Recognition of an HNH homing endonuclease by a helical minibinder

The target was an HNH homing endonuclease from Zindervirus, or possibly one domain of it. Its site lay near the amino terminus, on a surface of short strands and their adjoining loops.

Target sequence: MELWLPVKGYEGRYSVSNRGVVVSHLTGKQLTQSCNTFGYKQVSLHKDGKQVSKTVHRLVAEVFIPNHNSLPFVNHKDEDKTNNDVSNLEWCTCQYNTEYSCAKEFTFISPEGKVVDVFNLSSFCKANKLDKAAMQKVSAGLRKSHKGWKSTT

Starting binder, 69 residues: MSPRERAEQRAREMRAAGVEPEQVRNFVGIDLSAIELGILTPEEQRSLLRNANRIIRRTRRERARRARQ

This is the structural model for those sequences.
Amino acid sequence: MELWLPVKGYEGRYSVSNRGVVVSHLTGKQLTQSCNTFGYKQVSLHKDGKQVSKTVHRLVAEVFIPNHNSLPFVNHKDEDKTNNDVSNLEWCTCQYNTEYSCAKEFTFISPEGKVVDVFNLSSFCKANKLDKAAMQKVSAGLRKSHKGWKSTT
Amino acid sequence: MSPRERAEQRAREMRAAGVEPEQVRNFVGIDLSAIELGILTPEEQRSLLRNANRIIRRTRRERARRARQ
Repeated sequence: MELWLPVKGYEGRYSVSNRGVVVSHLTGKQLTQSCNTFGYKQVSLHKDGKQVSKTVHRLVAEVFIPNHNSLPFVNHKDEDKTNNDVSNLEWCTCQYNTEYSCAKEFTFISPEGKVVDVFNLSSFCKANKLDKAAMQKVSAGLRKSHKGWKSTT
Repeated sequence: MSPRERAEQRAREMRAAGVEPEQVRNFVGIDLSAIELGILTPEEQRSLLRNANRIIRRTRRERARRARQ
């Protein structure tokens, strides 16, 4: 069964289905999907007189797949970038098509004592309400902790 | 009338007006998903209804214009 959710930040204007279809509420028609230079399907969204291109796989994952760990990428499990069914998508720490080398930037010990690998410090700090500069100092050994977060070293 | 029955009635009205099948399926799917999952506010749901009615009126006008030519 096809399910529809509002596109994040465009509630009332666009919806996206669990099969990767994007529809305008104004027209009821599917938006044209193009491929970017990396082979990902994208659509053009309009809001407040501005046009922004968004990749379809991320639109689907953002509304249908929880991302509690603030992972930066969305992976196509079958390696077909045109298959944006939610069952084919997952949040991940790197792109499996090997277009980018995915290396952790930092490792921390959480306030609860768990080892946490960080692949994008800015996104991590935003999601956990942490100060990026403070966390950089913790990782460098210049500061013992920040809000209970510590360096592994 | 249940929210599902109302959505089905709207779909029949759109088809009767000559709205394209894809557009009808999209509006019904969005409407039913919003009802079943409780995702849209009542105001947002009313906005979807207004858009559907506008498309019905536009489609009827276009058909009437072509019938005279």

At the outset, the binder's second helix laid Ile30 against target Trp4, Ser15 and Val23, while Gln23, Asn26 and Ser33 of that helix hydrogen-bonded to the target's backbone. The third helix met the target loop from His25 to Thr27.

Each step made one or more substitutions in the template, the best binder so far. All structures and outcomes were computed, and none was measured in a laboratory.

The first step, Glu22Lys, reversed the charge of a second-helix residue that grazed target Gly28 and Gln30. Predicted binding was severely impaired. No reliable pose emerged, and the glutamate's faint contacts did not explain so large a loss.

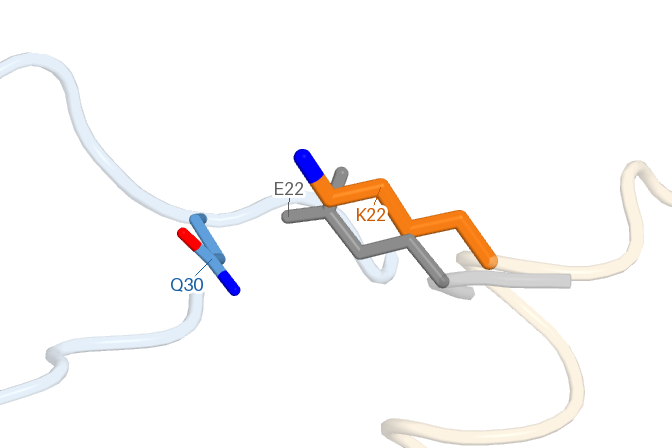
Glu22Lys near target Gln30, with the old side chain in gray, the new one in orange and the target in blue. Each close-up shows one of several predicted models, with close polar atoms joined by dashes; the text follows the consensus of the predictions, so the two can differ.

Ile30Leu moved the branch point of the side chain resting on target Trp4, Ser15 and Val23. Incorporating it left predicted affinity about the same, and the template stood. Leucine kept target Trp4 but exchanged the other two for His25; with small shifts elsewhere, this appeared to be an even trade.

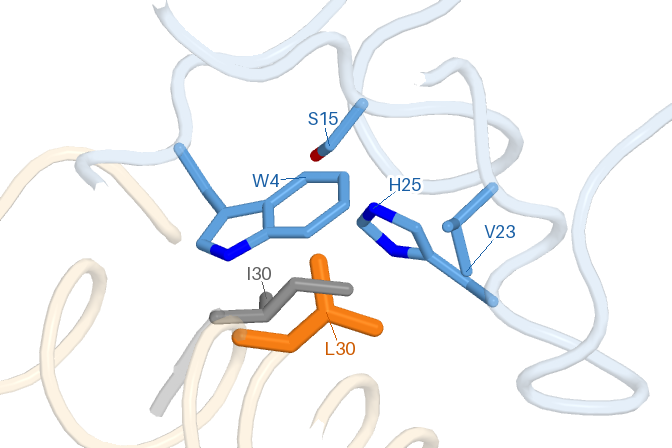
Ile30Leu with target Trp4, Ser15, Val23 and His25.

Gln23Ala+Asn26Glu replaced two amides that bonded to the backbone of target Thr27 and Gly28 and leaned on Lys29 and Val23, respectively. Binding was expected to be far weaker than the template's. The variant could not be placed with confidence, perhaps because neither new side chain could donate a hydrogen bond.

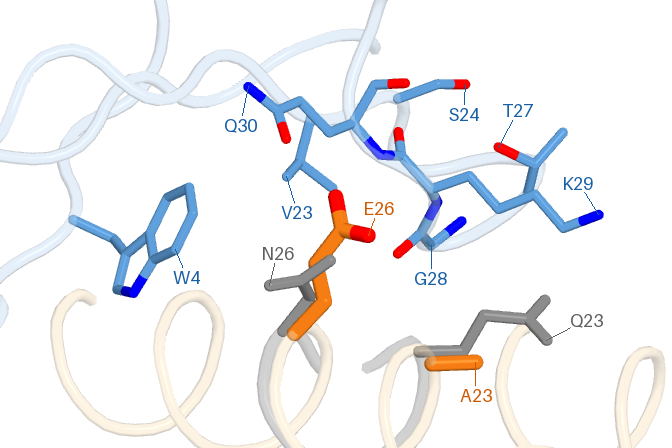
Gln23Ala+Asn26Glu, overlaid on the template's pose, with target Val23, Thr27, Gly28 and Lys29.

Ile55Gln put an amide in place of a third-helix hydrocarbon that touched target Thr27. The result was an improvement in predicted binding, and the variant became the template. Glutamine kept that contact, while target Leu26 lost its packing and hydrogen bond with binder Arg54 and met binder Asn51 instead. These shifts offered no clear reason for the gain.

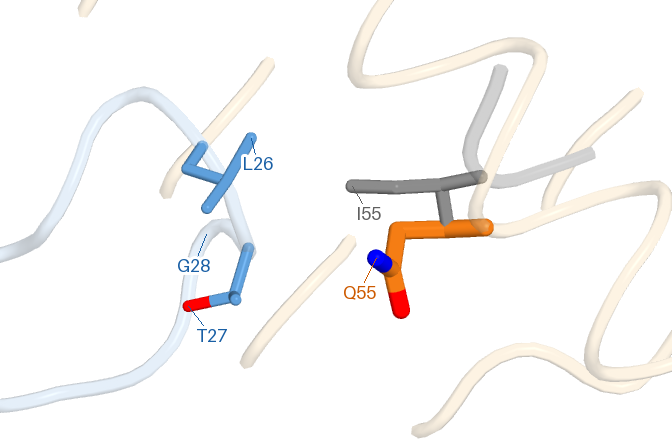
Ile55Gln beside target Leu26, Thr27 and Gly28.

Asn26Trp+Gly29His+Ile30Thr altered three residues around target Trp4. The glycine had only brushed it, the asparagine had also reached target Val23 and Gly28, and the isoleucine target Ser15, Val23 and His25. Next to the template, the variant was predicted to bind far worse. It had no dependable pose; crowding or the loss of nonpolar surface could have been responsible.

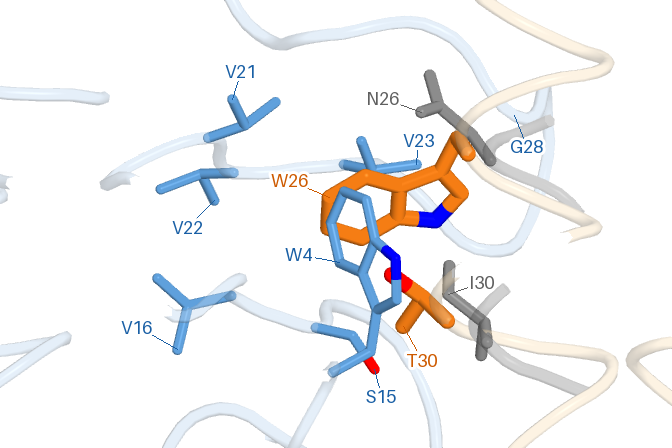
Asn26Trp and Ile30Thr, overlaid on the template's pose, with target Trp4, Ser15, Val21 and Val23.

Asn26Phe changed only the asparagine, which lay on target Trp4 and Val23 and bonded to the Gly28 backbone. Modelled binding was greatly impaired, with no settled pose. In this background, a ring apparently could not make up for the lost hydrogen bond.

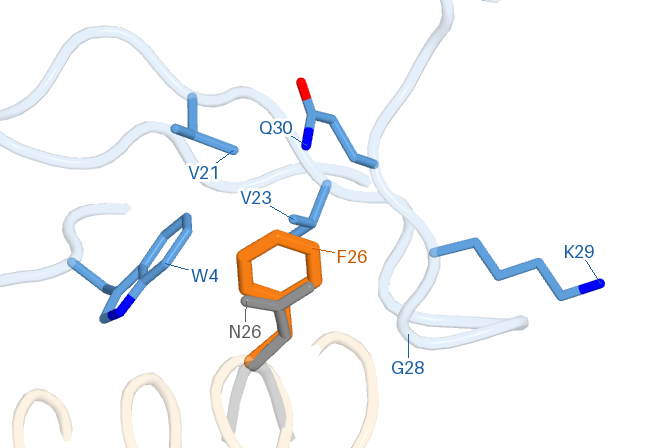
Asn26Phe with target Trp4, Val21, Val23 and Gly28.

Asn26Phe+Ile39Tyr+Glu44Tyr combined that substitution with two others, at a loop isoleucine on target Leu5 and Pro6 and a third-helix glutamate on target Gly12. Together they raised predicted affinity, and all three were carried forward. Phe26 spread across target Trp4, Val21, Val23, Lys29 and Gln30. Tyr39 kept the isoleucine's contacts and added a hydrogen bond to the target Trp4 backbone, while Tyr44 lay against target His25. Since phenylalanine alone had fared so poorly, one or both tyrosines probably secured a pose in which its ring could fit.

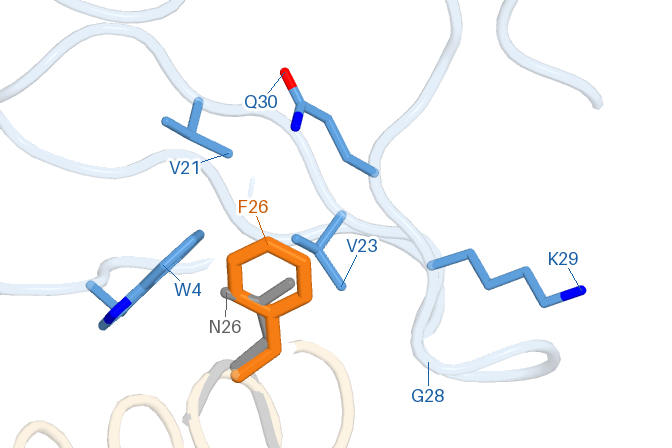
Asn26Phe in the triple variant, with target Trp4, Val21, Val23, Lys29 and Gln30.

Ser33Trp+Asn51Thr replaced the serine bonded to the target Trp4 backbone and an asparagine touching target His25. Expected binding was much weaker than the template's, and no trustworthy pose was found. An indole may have been too large for the serine's place, though the threonine's share could not be separated.

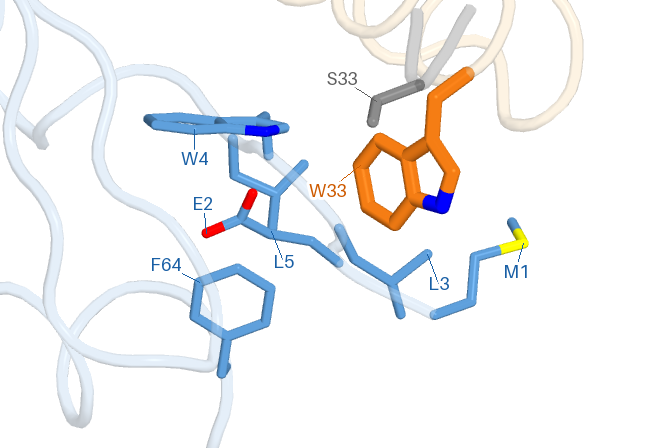
Ser33Trp near target Met1, Glu2, Leu3, Trp4 and Leu5.

Ser47Thr added a methyl group to a third-helix residue that skimmed target Gly12. It brought no real shift in predicted binding and was not retained. Threonine sat more firmly on the glycine, but that contact seemed to count for little.

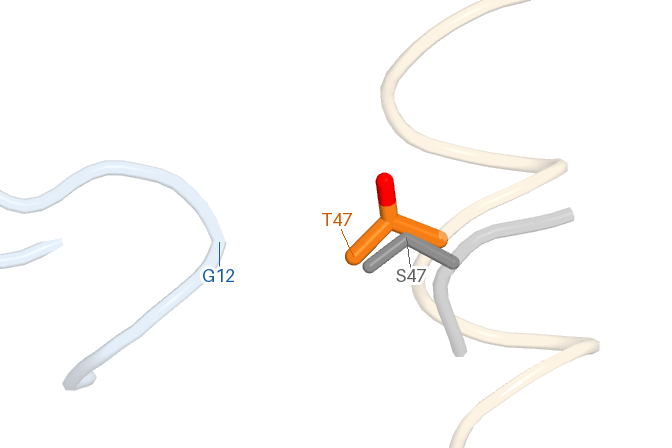
Ser47Thr beside target Gly12.

Ile30Ser+Glu36Trp changed the isoleucine on target Trp4, Ser15 and His25 and a glutamate just within reach of target Met1 and Leu3. Compared with the template, the variant was computed to bind much worse. Its placement was uncertain, plausibly because serine left a gap in the nonpolar center, although the tryptophan may also have interfered.

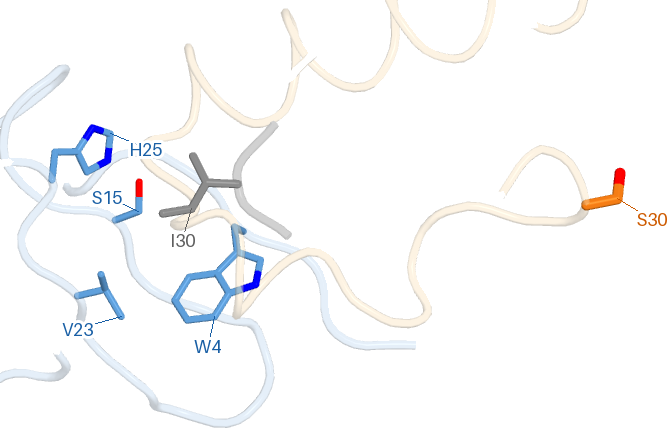
Ile30Ser, overlaid on the template's pose, with target Trp4, Ser15, Val23 and His25.

Glu36Lys+Gln55Ile reversed that glutamate's charge and restored isoleucine where glutamine by then only grazed target Thr27. Predicted binding was improved, and the pair entered the template. Lys36 remained marginal, Ile55 rested on target Leu26 and Thr27, and binder Phe27 gained target His25. Closer packing on the loop may have helped, but glutamine had been preferred earlier, so either the background mattered or the charge change supplied the gain.

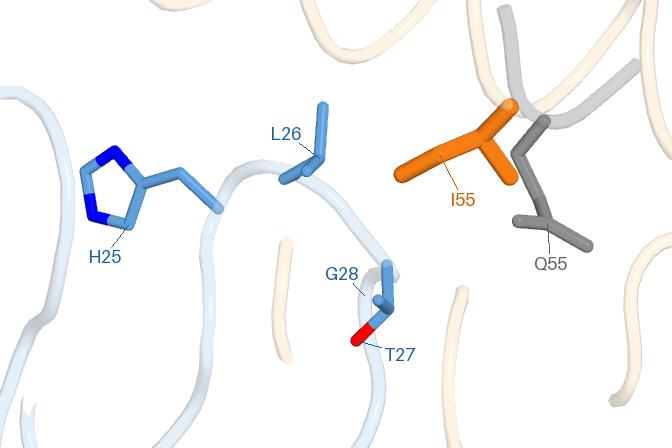
Gln55Ile along target His25, Leu26, Thr27 and Gly28.

Gln9Arg+Gln23Arg+Phe26Tyr involved a first-helix glutamine with no lasting target contact, another glutamine bonded to the target Thr27 backbone and lying on Gly28 and Lys29, and the ring covering target Trp4, Val21, Val23 and Gln30. Incorporating them scarcely altered predicted affinity, and the template was kept. Arg9 stayed clear, Arg23 reproduced the glutamine's contacts, and Tyr26 added a hydrogen bond to target Gln30. Conserving a donor and a ring probably sufficed.

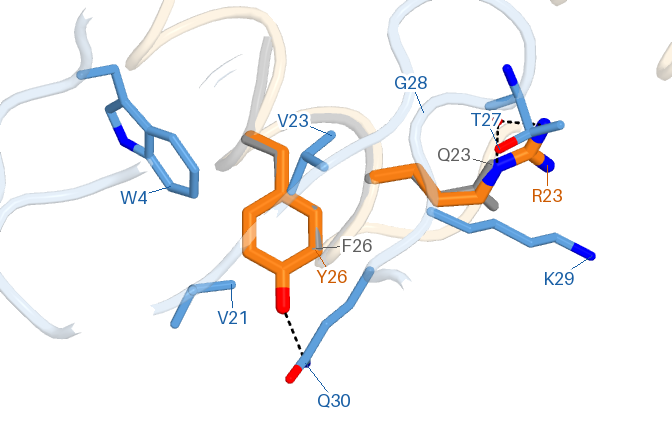
Gln23Arg and Phe26Tyr with target Trp4, Val23, Thr27, Lys29 and Gln30.

Gln23Thr+Ser33Val put branched side chains at two positions bonded to the target backbone, at Thr27 and Trp4. Binding was expected to fall far below the template's. Thr23 bonded to target Gly28 instead, and Val33 touched target Trp4 without a hydrogen bond. Binder Glu22 gained a bond to target Gln30, but binder Tyr39 lost its backbone bond and Phe26 left target Val21, suggesting that the disturbance had spread.

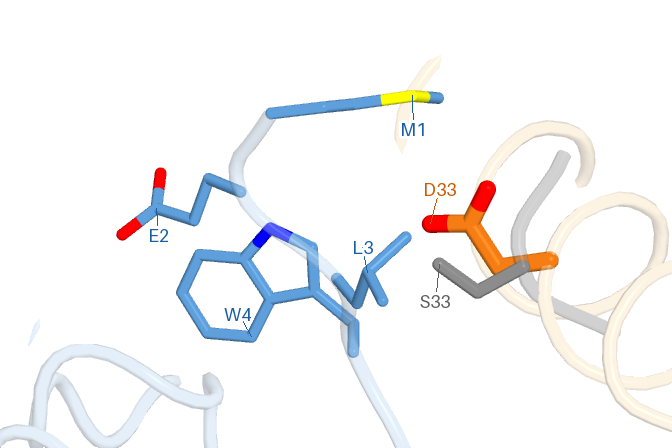
Ser33Asp near target Met1, Glu2, Leu3 and Trp4.

The preceding step in the order of testing, made on the same template just before Gln23Thr+Ser33Val, was Ser33Asp+Ile55Thr. It replaced the serine bonded to target Trp4 and the isoleucine on target Leu26 and Thr27. It produced a steep decline in predicted binding, with no credible pose. Aspartate may have been unable to stand in for the hydroxyl as a donor, though the threonine was not tested alone.

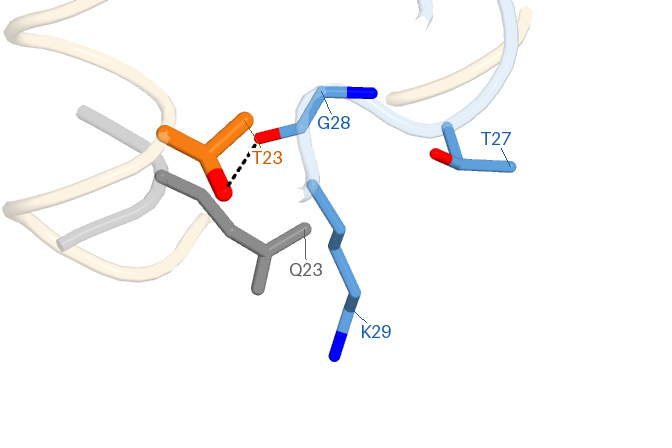
Gln23Thr with target Thr27, Gly28 and Lys29.

Ile30Val trimmed one carbon from the side chain on target Trp4, Ser15 and His25. Next to the template, the variant was predicted to bind worse. Valine reached only target Trp4. Given the earlier tolerance of leucine, side-chain size seemed to matter more here than branching.

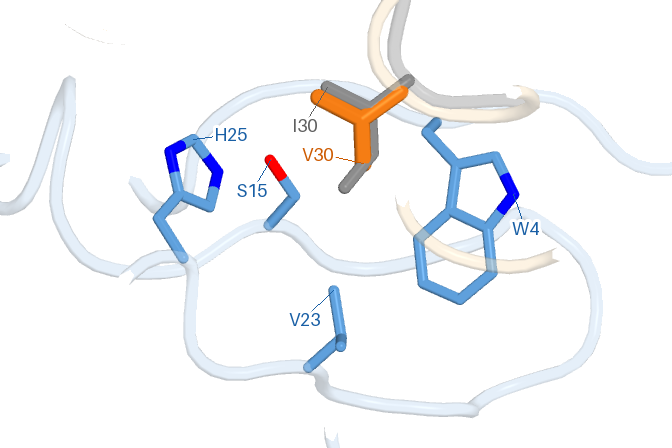
Ile30Val with target Trp4, Ser15, Val23 and His25.

Gly29Arg+Ile55Leu changed the glycine bordering target Trp4 and the isoleucine on target Leu26 and Thr27. Computed binding was badly impaired. Arg29 lay on target Trp4 and formed a salt bridge with Glu2, but Leu55 hardly reached target Thr27. Binder Tyr39 again lost its backbone bond, and Phe26 its contact with target Val21. The new interactions apparently did not repay these losses.

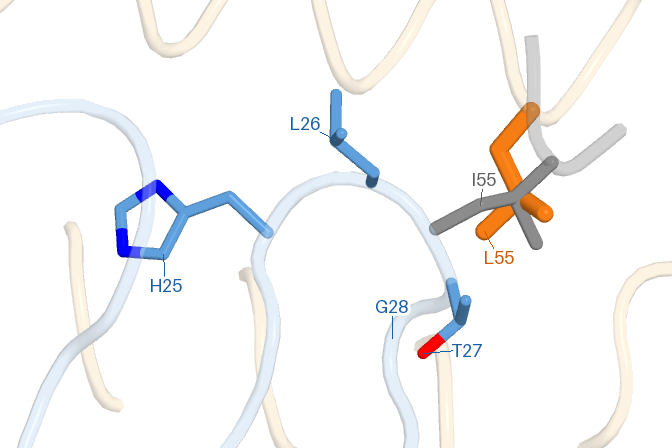
Ile55Leu along target His25, Leu26, Thr27 and Gly28.

Phe27Asn+Ile30Phe removed a ring lying on target His25 and Gly28 and installed one where isoleucine met target Trp4, Ser15 and His25. The pair sharply reduced predicted affinity. The binder took a different pose, with Asn27 bonded to the target Trp4 backbone and Phe30 on target Trp4 and Val23. Relocating the bulk probably spoiled the original fit.

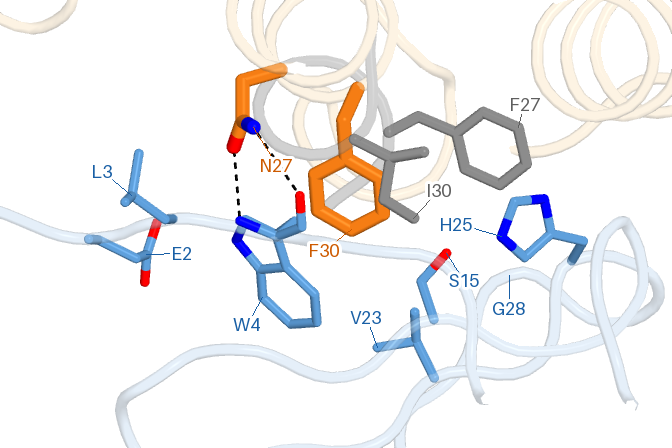
Phe27Asn+Ile30Phe with target Leu3, Trp4, Val23 and His25.

Phe26Tyr, on its own, added a hydroxyl to the ring on target Trp4, Val21, Val23 and Gln30. Expected binding was on par with the template's, and phenylalanine stayed. Tyrosine kept those contacts and again bonded to target Gln30, perhaps merely replacing a bond to water.

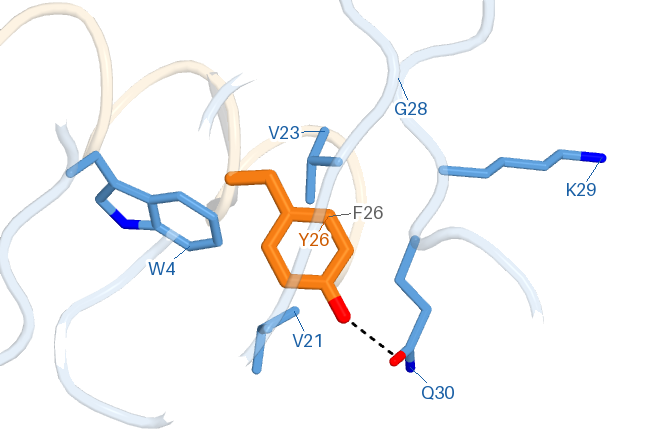
Phe26Tyr with target Trp4, Val21, Val23 and Gln30.

Asp31Ser removed a charge from a second-helix position with no persistent target contact. It yielded an improvement in predicted binding and was adopted. Serine had no lasting contact either, but binder Ile30 moved from target His25 to Val23, binder Leu48 regained target His25, and binder Phe27 withdrew from the target loop. The effect was presumably indirect, and the contacts did not establish its cause.

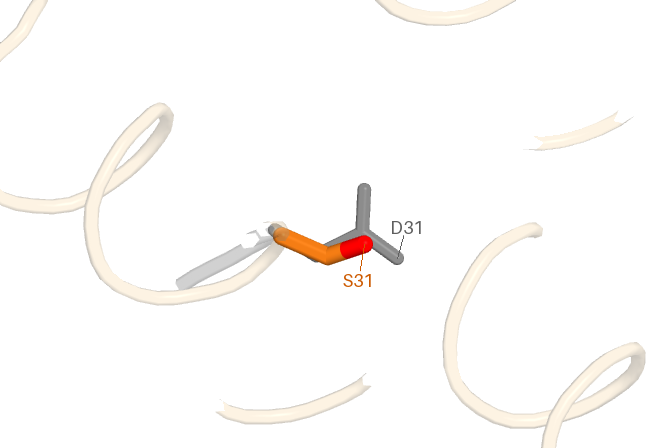
Asp31Ser, with no target residue near enough to be drawn.

This variant was the best design, predicted to bind far better than the starting one and with a confidently modelled interface. It carried Asn26Phe+Asp31Ser+Glu36Lys+Ile39Tyr+Glu44Tyr, position 55 having returned to isoleucine.

Final sequence: MSPRERAEQRAREMRAAGVEPEQVRFFVGISLSAIKLGYLTPEYQRSLLRNANRIIRRTRRERARRARQ

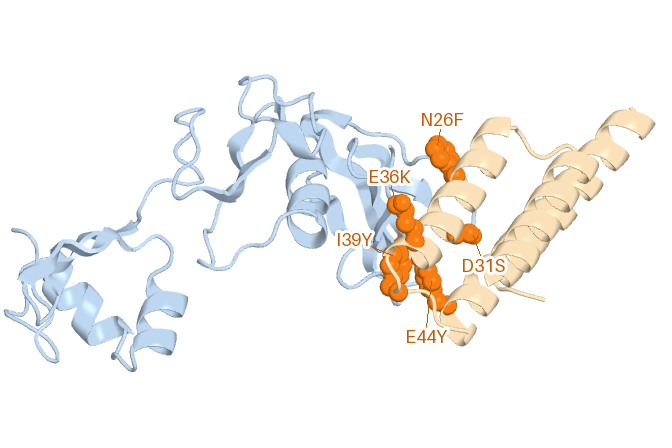
The final complex, with the target in pale blue, the binder in pale orange and side chains that differ from the start as orange spheres.

The predictions favored a binder that covered target Trp4 and Val23 with nonpolar side chains and anchored them with hydrogen bonds to the target backbone. Binder position 30 suited isoleucine or leucine, position 23 a long donor such as glutamine or arginine, and position 33 serine. Position 26 accepted phenylalanine or tyrosine in the company of Tyr39 and Tyr44. Binder Tyr44, Leu48 and Asn51 gathered around target His25, and Ile55 met target Thr27, although the preference at 55 was not clear-cut. Serine was favored over aspartate at 31, outside the contact surface.

The predictions argued against shrinking binder Ile30, placing lysine at 22, or introducing a ring at 26 without support. Bulk at 29, a ring at 30, short side chains at 23 and replacements of Ser33 were also disfavored, though each was seen only alongside other substitutions. An added contact, even a salt bridge, was no assurance of stronger predicted binding.